# Designing a nanobody against a Priestia ferric uptake regulator family protein

This site asks a binder to handle charge, hydrogen bonding and nonpolar packing on one patch of strands and loops. On the target, a ferric uptake regulator family protein from Priestia, acidic glutamates lie among basic side chains, asparagines and small hydrophobic surfaces. Any polar group that the binder covers needs a partner to replace the water it loses.

Target sequence: MTQEDYLFYLRKKNYTITSQRKILINYFYNNREKAVSAKKIISNLKKTNKKISFDTIYKNLNLFVNIQILECEKIDGEKHFNLGNPIFKG

Starting nanobody (VHH): QVQLQESGGGLVQAGGSLRLSCAASGNSLSDYLNGWYRQAPGKERELVASINRRGRTLYADSVKGRFTISRDNAKNTVYLQMNSLKPEDTAVYYCAAQYTPRPGQVLLPRSRINYWGQGTQVTVSS

All structures and outcomes here are computed, and none has been tested at the bench. Numbering is sequential along each chain and follows no antibody scheme. Edits are always to the binder, and each mutant is built on and compared with the current lead, initially the starting nanobody.

## 1. R56N

Arg56 in CDR2 only grazes target Glu33. With asparagine there, the modelled interaction is essentially unchanged, and the edit is not kept. Asn56 is just as peripheral, so the charge seems to matter little in this design.

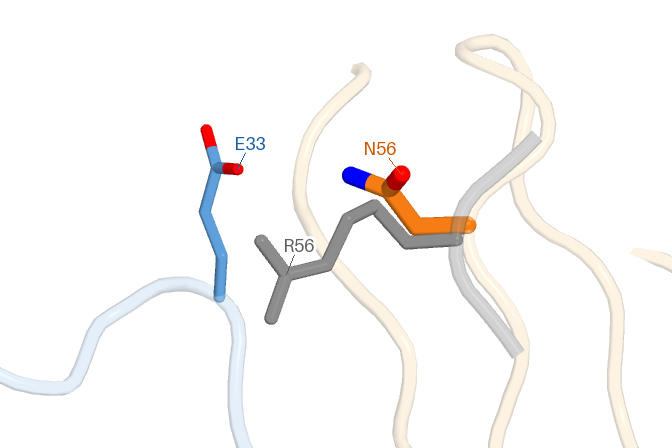
R56N beside target Glu33, with the old side chain gray, the new one orange and target residues blue. Dashes in these pictures mark polar contacts in a single prediction; the text counts only contacts that most of the models share.

## 2. L107V

Leu107 in CDR3 rests against target Ala35, Glu71, Cys72, Glu73, His80, Phe81 and Asn82, and its backbone hydrogen-bonds to Asn82. The mutant performs on a par with the current lead in silico and is set aside. Valine no longer reaches Glu71 or His80 but keeps the backbone bond, and new framework packing on target Glu73 may compensate.

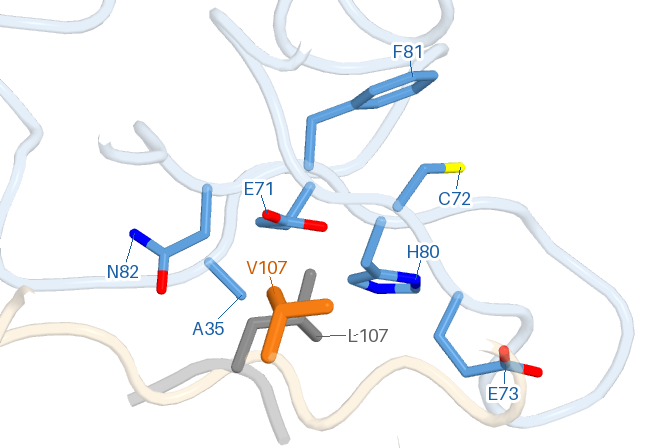
L107V among target Ala35, Glu71, Glu73, His80 and Asn82.

## 3. R54L and G104Y

Arg54 in CDR2 forms a salt bridge with target Glu33, while Gly104 in CDR3 brushes target Arg32 and Glu33. The pair is predicted to destabilize the complex. Tyr104 packs against Glu33, but Leu54 has no lasting contact, and binder Arg102 loses its bond to the Arg32 backbone. Packing is probably a poor substitute for these polar links.

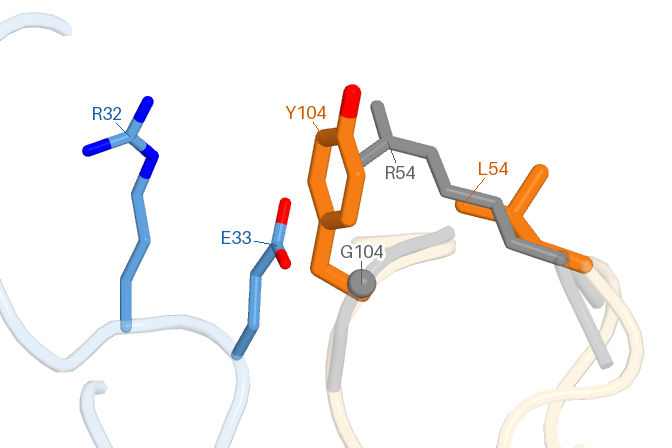
G104Y and R54L near target Arg32 and Glu33.

## 4. L107F and P109L

Leu107 fills its patch around target Asn82, and Pro109, also in CDR3, leans on target Glu71. The modelled interaction gets much weaker. Leu109 reaches target Glu73 as well, but Phe107 loses the backbone bond to Asn82, and binder Arg54 loses its salt bridge. The ring may be too bulky to let the loop settle, although either edit could be responsible.

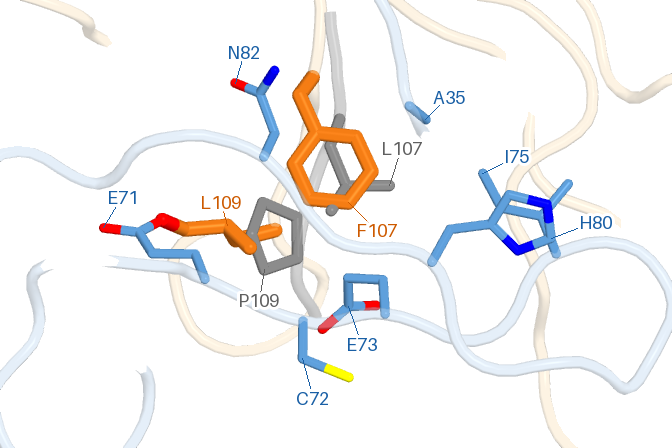
L107F and P109L facing target Glu71, Glu73, His80 and Asn82.

## 5. R102Q and L107I

Arg102 in CDR3 hydrogen-bonds to the backbone of target Arg32 and Leu83, and Leu107 covers the strands nearby. This mutant underperforms by a wide margin in silico. Gln102 makes neither bond, while Ile107 stays bonded to target Asn82 but withdraws from Glu71, Cys72 and Glu73. Since valine was tolerated at 107, suspicion falls mainly on the missing arginine.

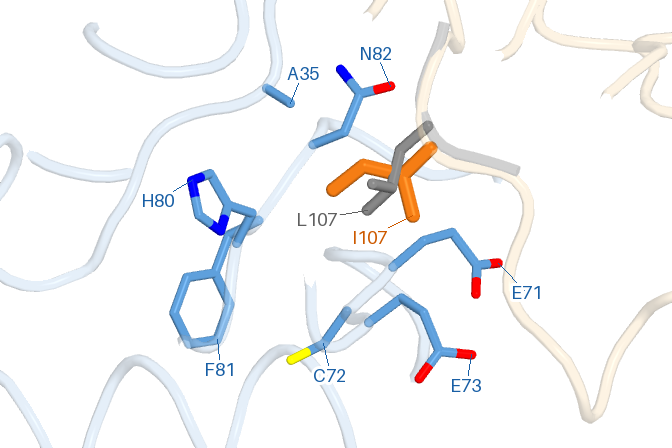
L107I with target Ala35, His80, Phe81 and Asn82.

## 6. R102L and L107F

The same binder positions change: Arg102, bonded to the target backbone, and Leu107, bonded to target Asn82. A large destabilization is predicted. Leu102 merely lies against target Asn85, and Phe107 again lacks the Asn82 bond. Both new side chains find packing, which apparently cannot repay the lost hydrogen bonds.

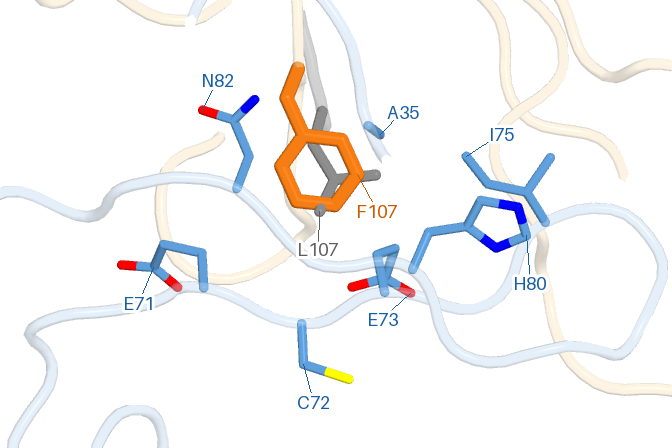
L107F against target Ala35, Glu73, His80 and Asn82.

## 7. G104K

Gly104 sits at the fringe of target Arg32 and Glu33. Lysine here makes the modelled interaction weaker. It forms a salt bridge with Glu33, but also approaches the positive Arg32, and binder Arg54 loses its own bridge. The edit seems to swap one ion pair for another while adding repulsion.

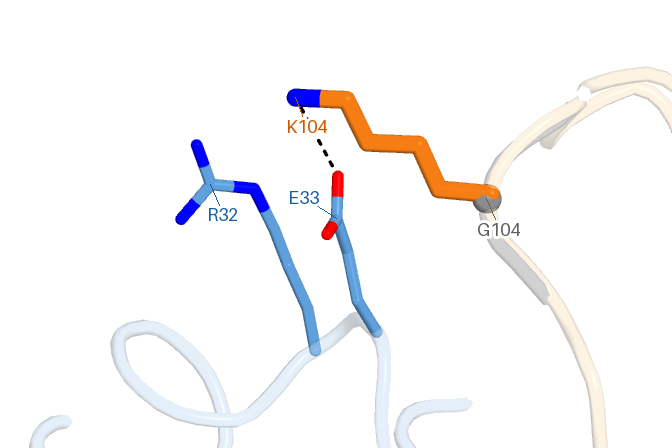
G104K next to target Arg32 and Glu33.

## 8. P109V

Pro109 packs against target Glu71. The valine mutant outperforms in silico and becomes the current lead. Val109 touches the same residue, while binder Val106 loses its backbone bond to target Asn82 and Leu107 loses some packing. The contacts do not explain the gain; release from proline's backbone constraint is one possibility.

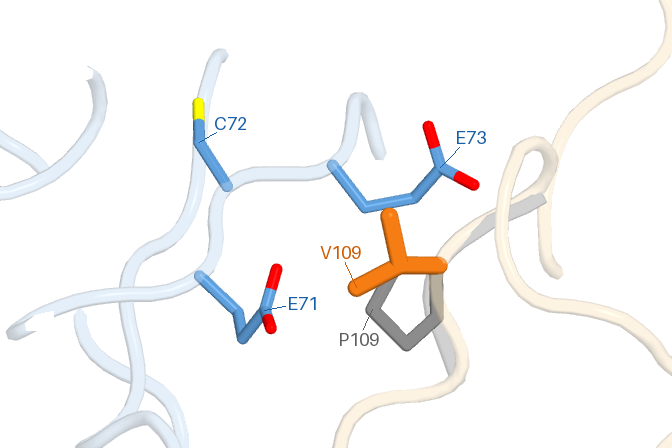
P109V alongside target Glu71, Cys72 and Glu73.

## 9. Y99F and R102I

Tyr99 in CDR3 lies against target Phe88, and Arg102 now bonds to target Asn82 as well as the Arg32 and Leu83 backbone. These edits are predicted to destabilize the complex severely. Phe99 preserves the aromatic contact, but Ile102 offers only packing on target Asn85. Its inability to donate side-chain hydrogen bonds is the likelier cause.

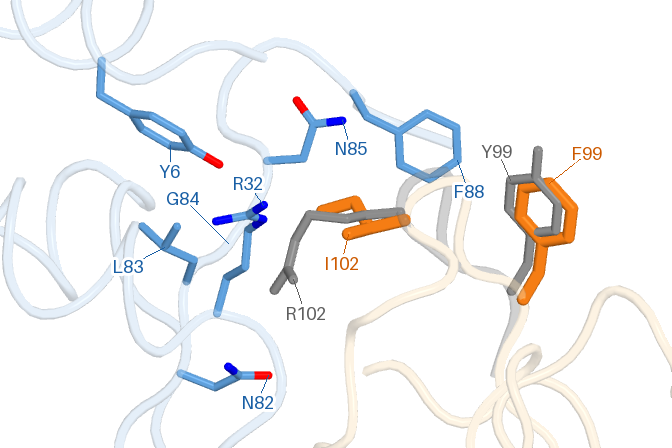
R102I and Y99F with target Arg32, Asn82, Leu83, Asn85 and Phe88.

## 10. P101M and R102L

Pro101 in CDR3 contacts target Asn85 and Phe88, next to the hydrogen-bonding Arg102. The modelled interaction weakens sharply. Met101 retains only Phe88, and Leu102 rests on target Gly84 and Asn85. Binder residues 106 and 107 gain backbone bonds to target Asn82, but these seem insufficient to offset the arginine's.

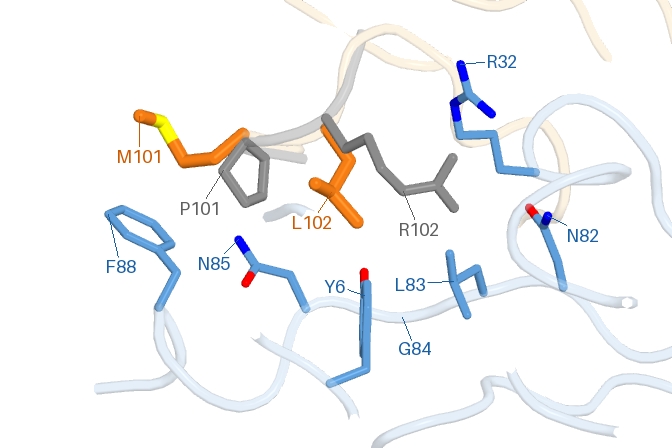
R102L and P101M near target Leu83, Gly84, Asn85 and Phe88.

## 11. Q105R and V106I

In CDR3, Gln105 hydrogen-bonds to target Asn85 and Val106 packs against target Glu33 and Lys34. Predicted stability hardly moves, so the current lead stands. Arg105 pairs with target Glu71 and bonds to the Leu83 backbone, while Ile106 keeps only Lys34. Several contacts with Asn85 disappear, perhaps cancelling the gains.

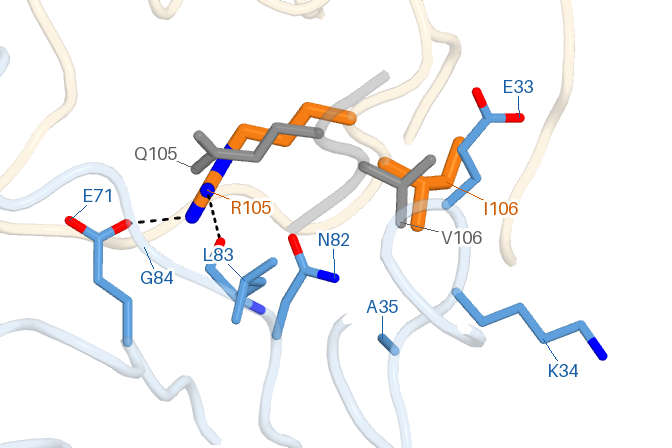
Q105R and V106I among target Lys34, Glu71 and Leu83.

## 12. R53S and Q105H

Arg53 in CDR2 has no stable target contact, and Gln105 bonds to target Asn85. Together the edits are predicted to stabilize the complex, and both carry forward. Ser53 stays uninvolved, whereas His105 packs against target Glu71 and Asn82 and bonds to Asn82 and the Leu83 backbone. Binder Pro101 gains a backbone bond to Asn85. A compact polar ring plausibly suits this spot, though histidine was not tested alone.

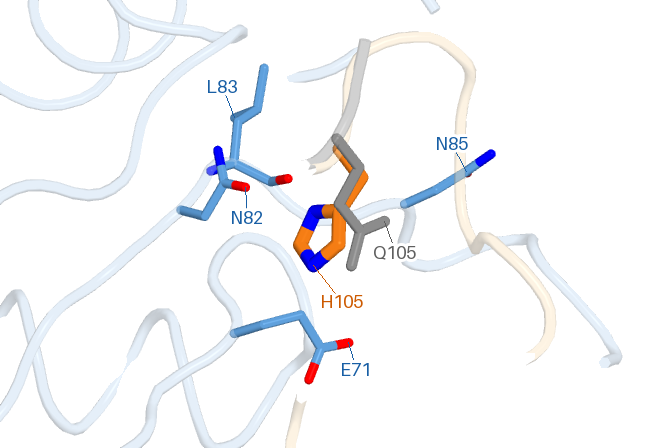
Q105H with target Glu71, Asn82, Leu83 and Asn85.

## 13. R56N and N114D

In the current lead, Arg56 forms a salt bridge with target Glu33, while Asn114 in CDR3 makes no sustained contact. The mutant underperforms heavily in silico. Asn56 only skims Glu33, and Asp114 remains off the interface. R56N was harmless earlier, so either the bridge now matters or the added negative charge is unfavorable near this acidic site.

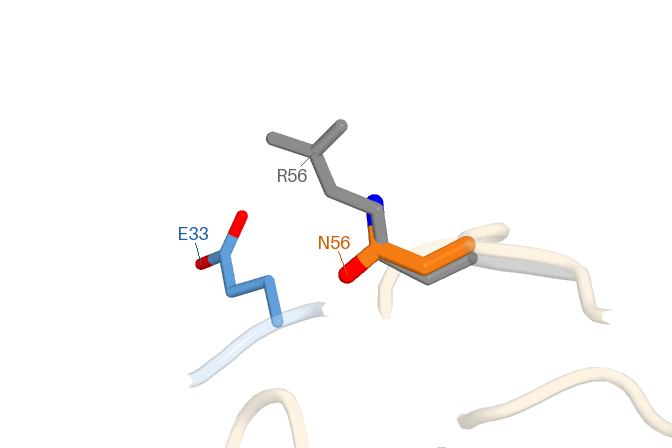
R56N beside target Glu33.

## 14. R110H

Arg110 in CDR3 bonds to target Glu73 through its backbone. Histidine leaves the modelled interaction far weaker. It keeps that bond and adds packing and a side-chain bond to Glu73, but binder Leu58, Pro101 and His105 each lose contact elsewhere. A shifted fit, or less positive charge near the glutamates, may outweigh the local gain.

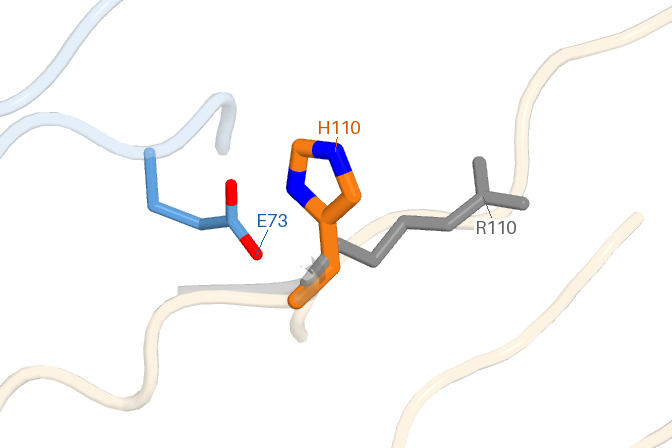
R110H facing target Glu73.

## 15. L107V and R112K

Leu107 spans the patch around target Asn82, and Arg112 in CDR3 both packs and forms a salt bridge with target Glu71. The complex is predicted to be much less stable. Val107 keeps only packing on Ala35 and Asn82, and Lys112 retains the bridge without the packing. Valine was tolerated in the starting design, so lysine, the combination or the altered loop could be responsible.

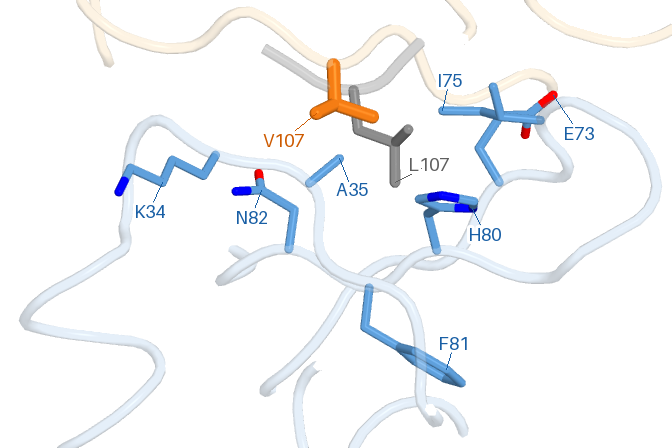
L107V among target Ala35, Glu73, His80 and Asn82.

## 16. Q98R and I113V

Neither Gln98 nor Ile113, at opposite ends of CDR3, holds a steady contact with the target. The modelled interaction gets stronger, and this mutant becomes the current lead. Arg98 forms a salt bridge with target Glu71, and binder His105 switches a hydrogen bond from target Asn82 to Glu71. Val113 remains out of contact, so the new ion pair is the likely, though unisolated, source.

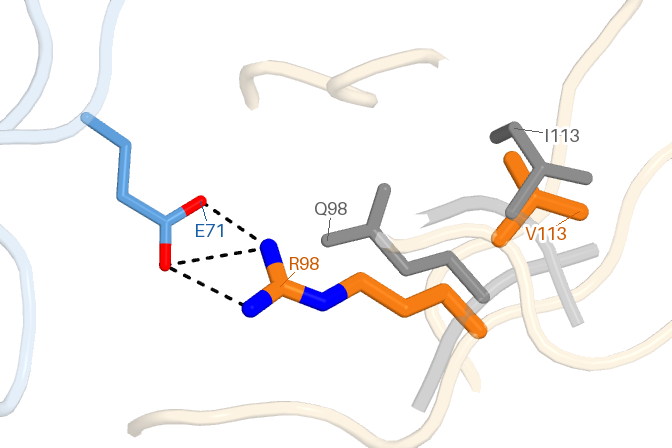
Q98R and I113V with target Glu71.

## 17. P101W and H105Q

Pro101 touches target Phe88 and bonds to Asn85 through its backbone. His105 packs against target Glu71 and Asn82 and bonds to Glu71 and the Leu83 backbone. In silico, the mutant underperforms markedly. Trp101 keeps Phe88 but loses the Asn85 bond, and Gln105 keeps the hydrogen bonds without the packing. Loop shape and close fit may both suffer.

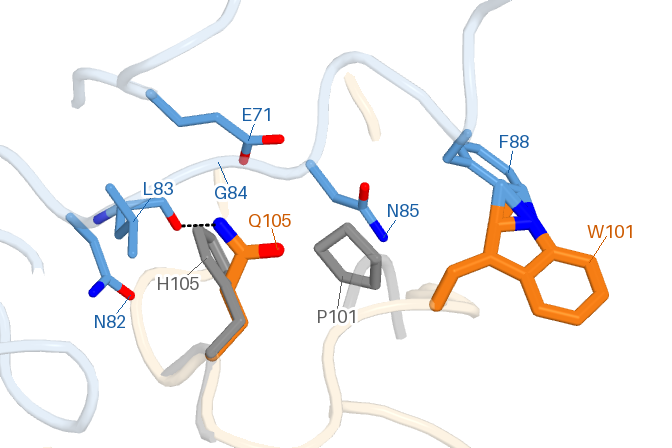
H105Q and P101W near target Glu71, Asn82, Leu83, Asn85 and Phe88.

## 18. T100I

Thr100 in CDR3 makes only glancing contact with target Phe88. Isoleucine is predicted to destabilize the complex greatly. It finds no target partner, while binder Pro101 loses its bond to target Asn85 and Arg102 its packing on target Arg32. Threonine may help position these neighbors.

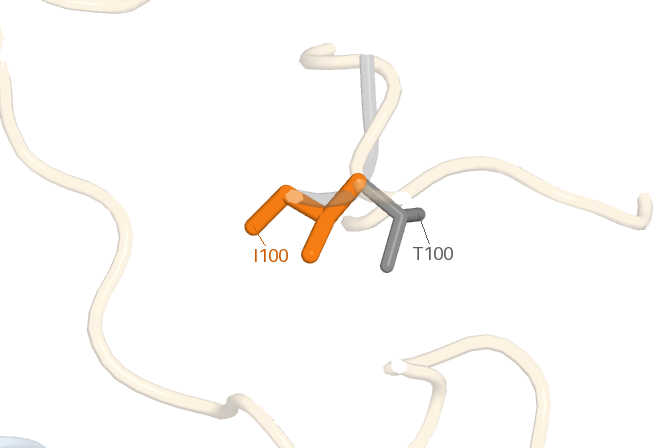
T100I, with no target residue close enough to be drawn.

## 19. R54K and H105R

Arg54 pairs with target Glu33, and His105 nestles against target Glu71, Asn82 and Leu83. The modelled interaction becomes far weaker. No reliable binding arrangement emerges, so the new contacts cannot be assigned. Arginine was tolerated at 105 before Arg98 arrived; crowding of positive charges around Glu71 is conceivable, as is a cost from Lys54.

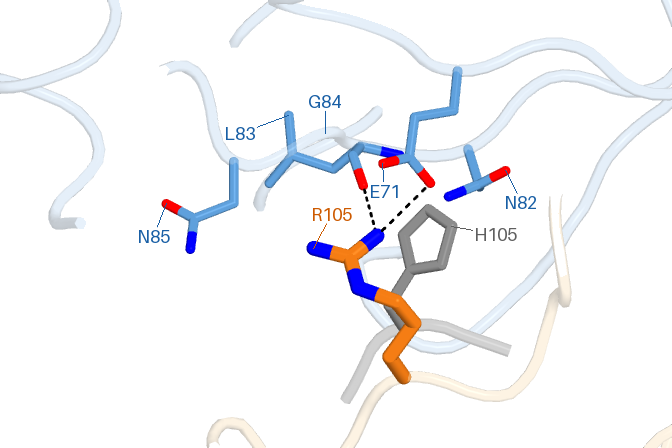
H105R with target Glu71, Asn82, Leu83 and Asn85.

## What the target wants from a binder

The best design is mutant 16, carrying R53S, Q98R, Q105H, P109V and I113V. It far outperforms the starting nanobody in silico, with a confidently predicted interface.

Final sequence: QVQLQESGGGLVQAGGSLRLSCAASGNSLSDYLNGWYRQAPGKERELVASINSRGRTLYADSVKGRFTISRDNAKNTVYLQMNSLKPEDTAVYYCAARYTPRPGHVLLVRSRVNYWGQGTQVTVSS

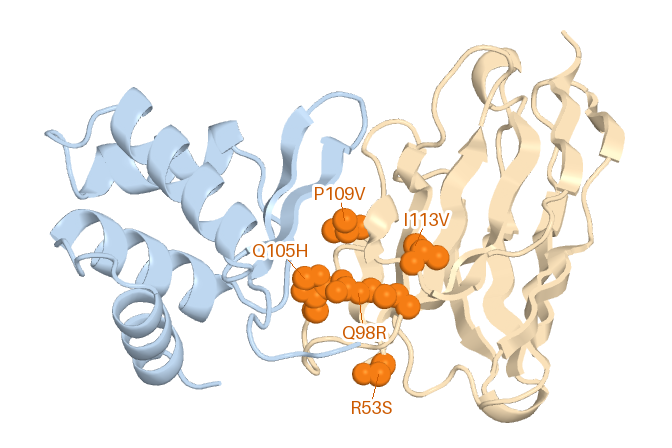
The final complex, with the target pale blue, the binder pale orange and side chains that differ from the start as orange spheres.

The predictions favor positive charge aimed at the target's glutamates: binder Arg98 and Arg112 at Glu71, and Arg54 at Glu33. They also favor Arg102, whose long side chain donates hydrogen bonds to the target's Arg32 and Leu83 backbone. Every mutant lacking it fares far worse, although each carries a second edit.

Close packing is favored alongside these bonds: a polar histidine ring at binder position 105, and a medium aliphatic leucine at 107 that lets the backbone reach target Asn82. Thr100, Pro101, Val109 and Arg110 appear to support the fit of CDR3. Outside that loop, binder Leu47 and Leu58 cover target Ile75, while Tyr37 bonds to target Glu73 and Ser62 to Asp76, though these positions were never varied.

The models argue against trading polar links for nonpolar bulk, enlarging Gly104 beside target Arg32, and assuming that lysine can stand in for arginine. A new contact is worth little if the rest of the loop loses its fit.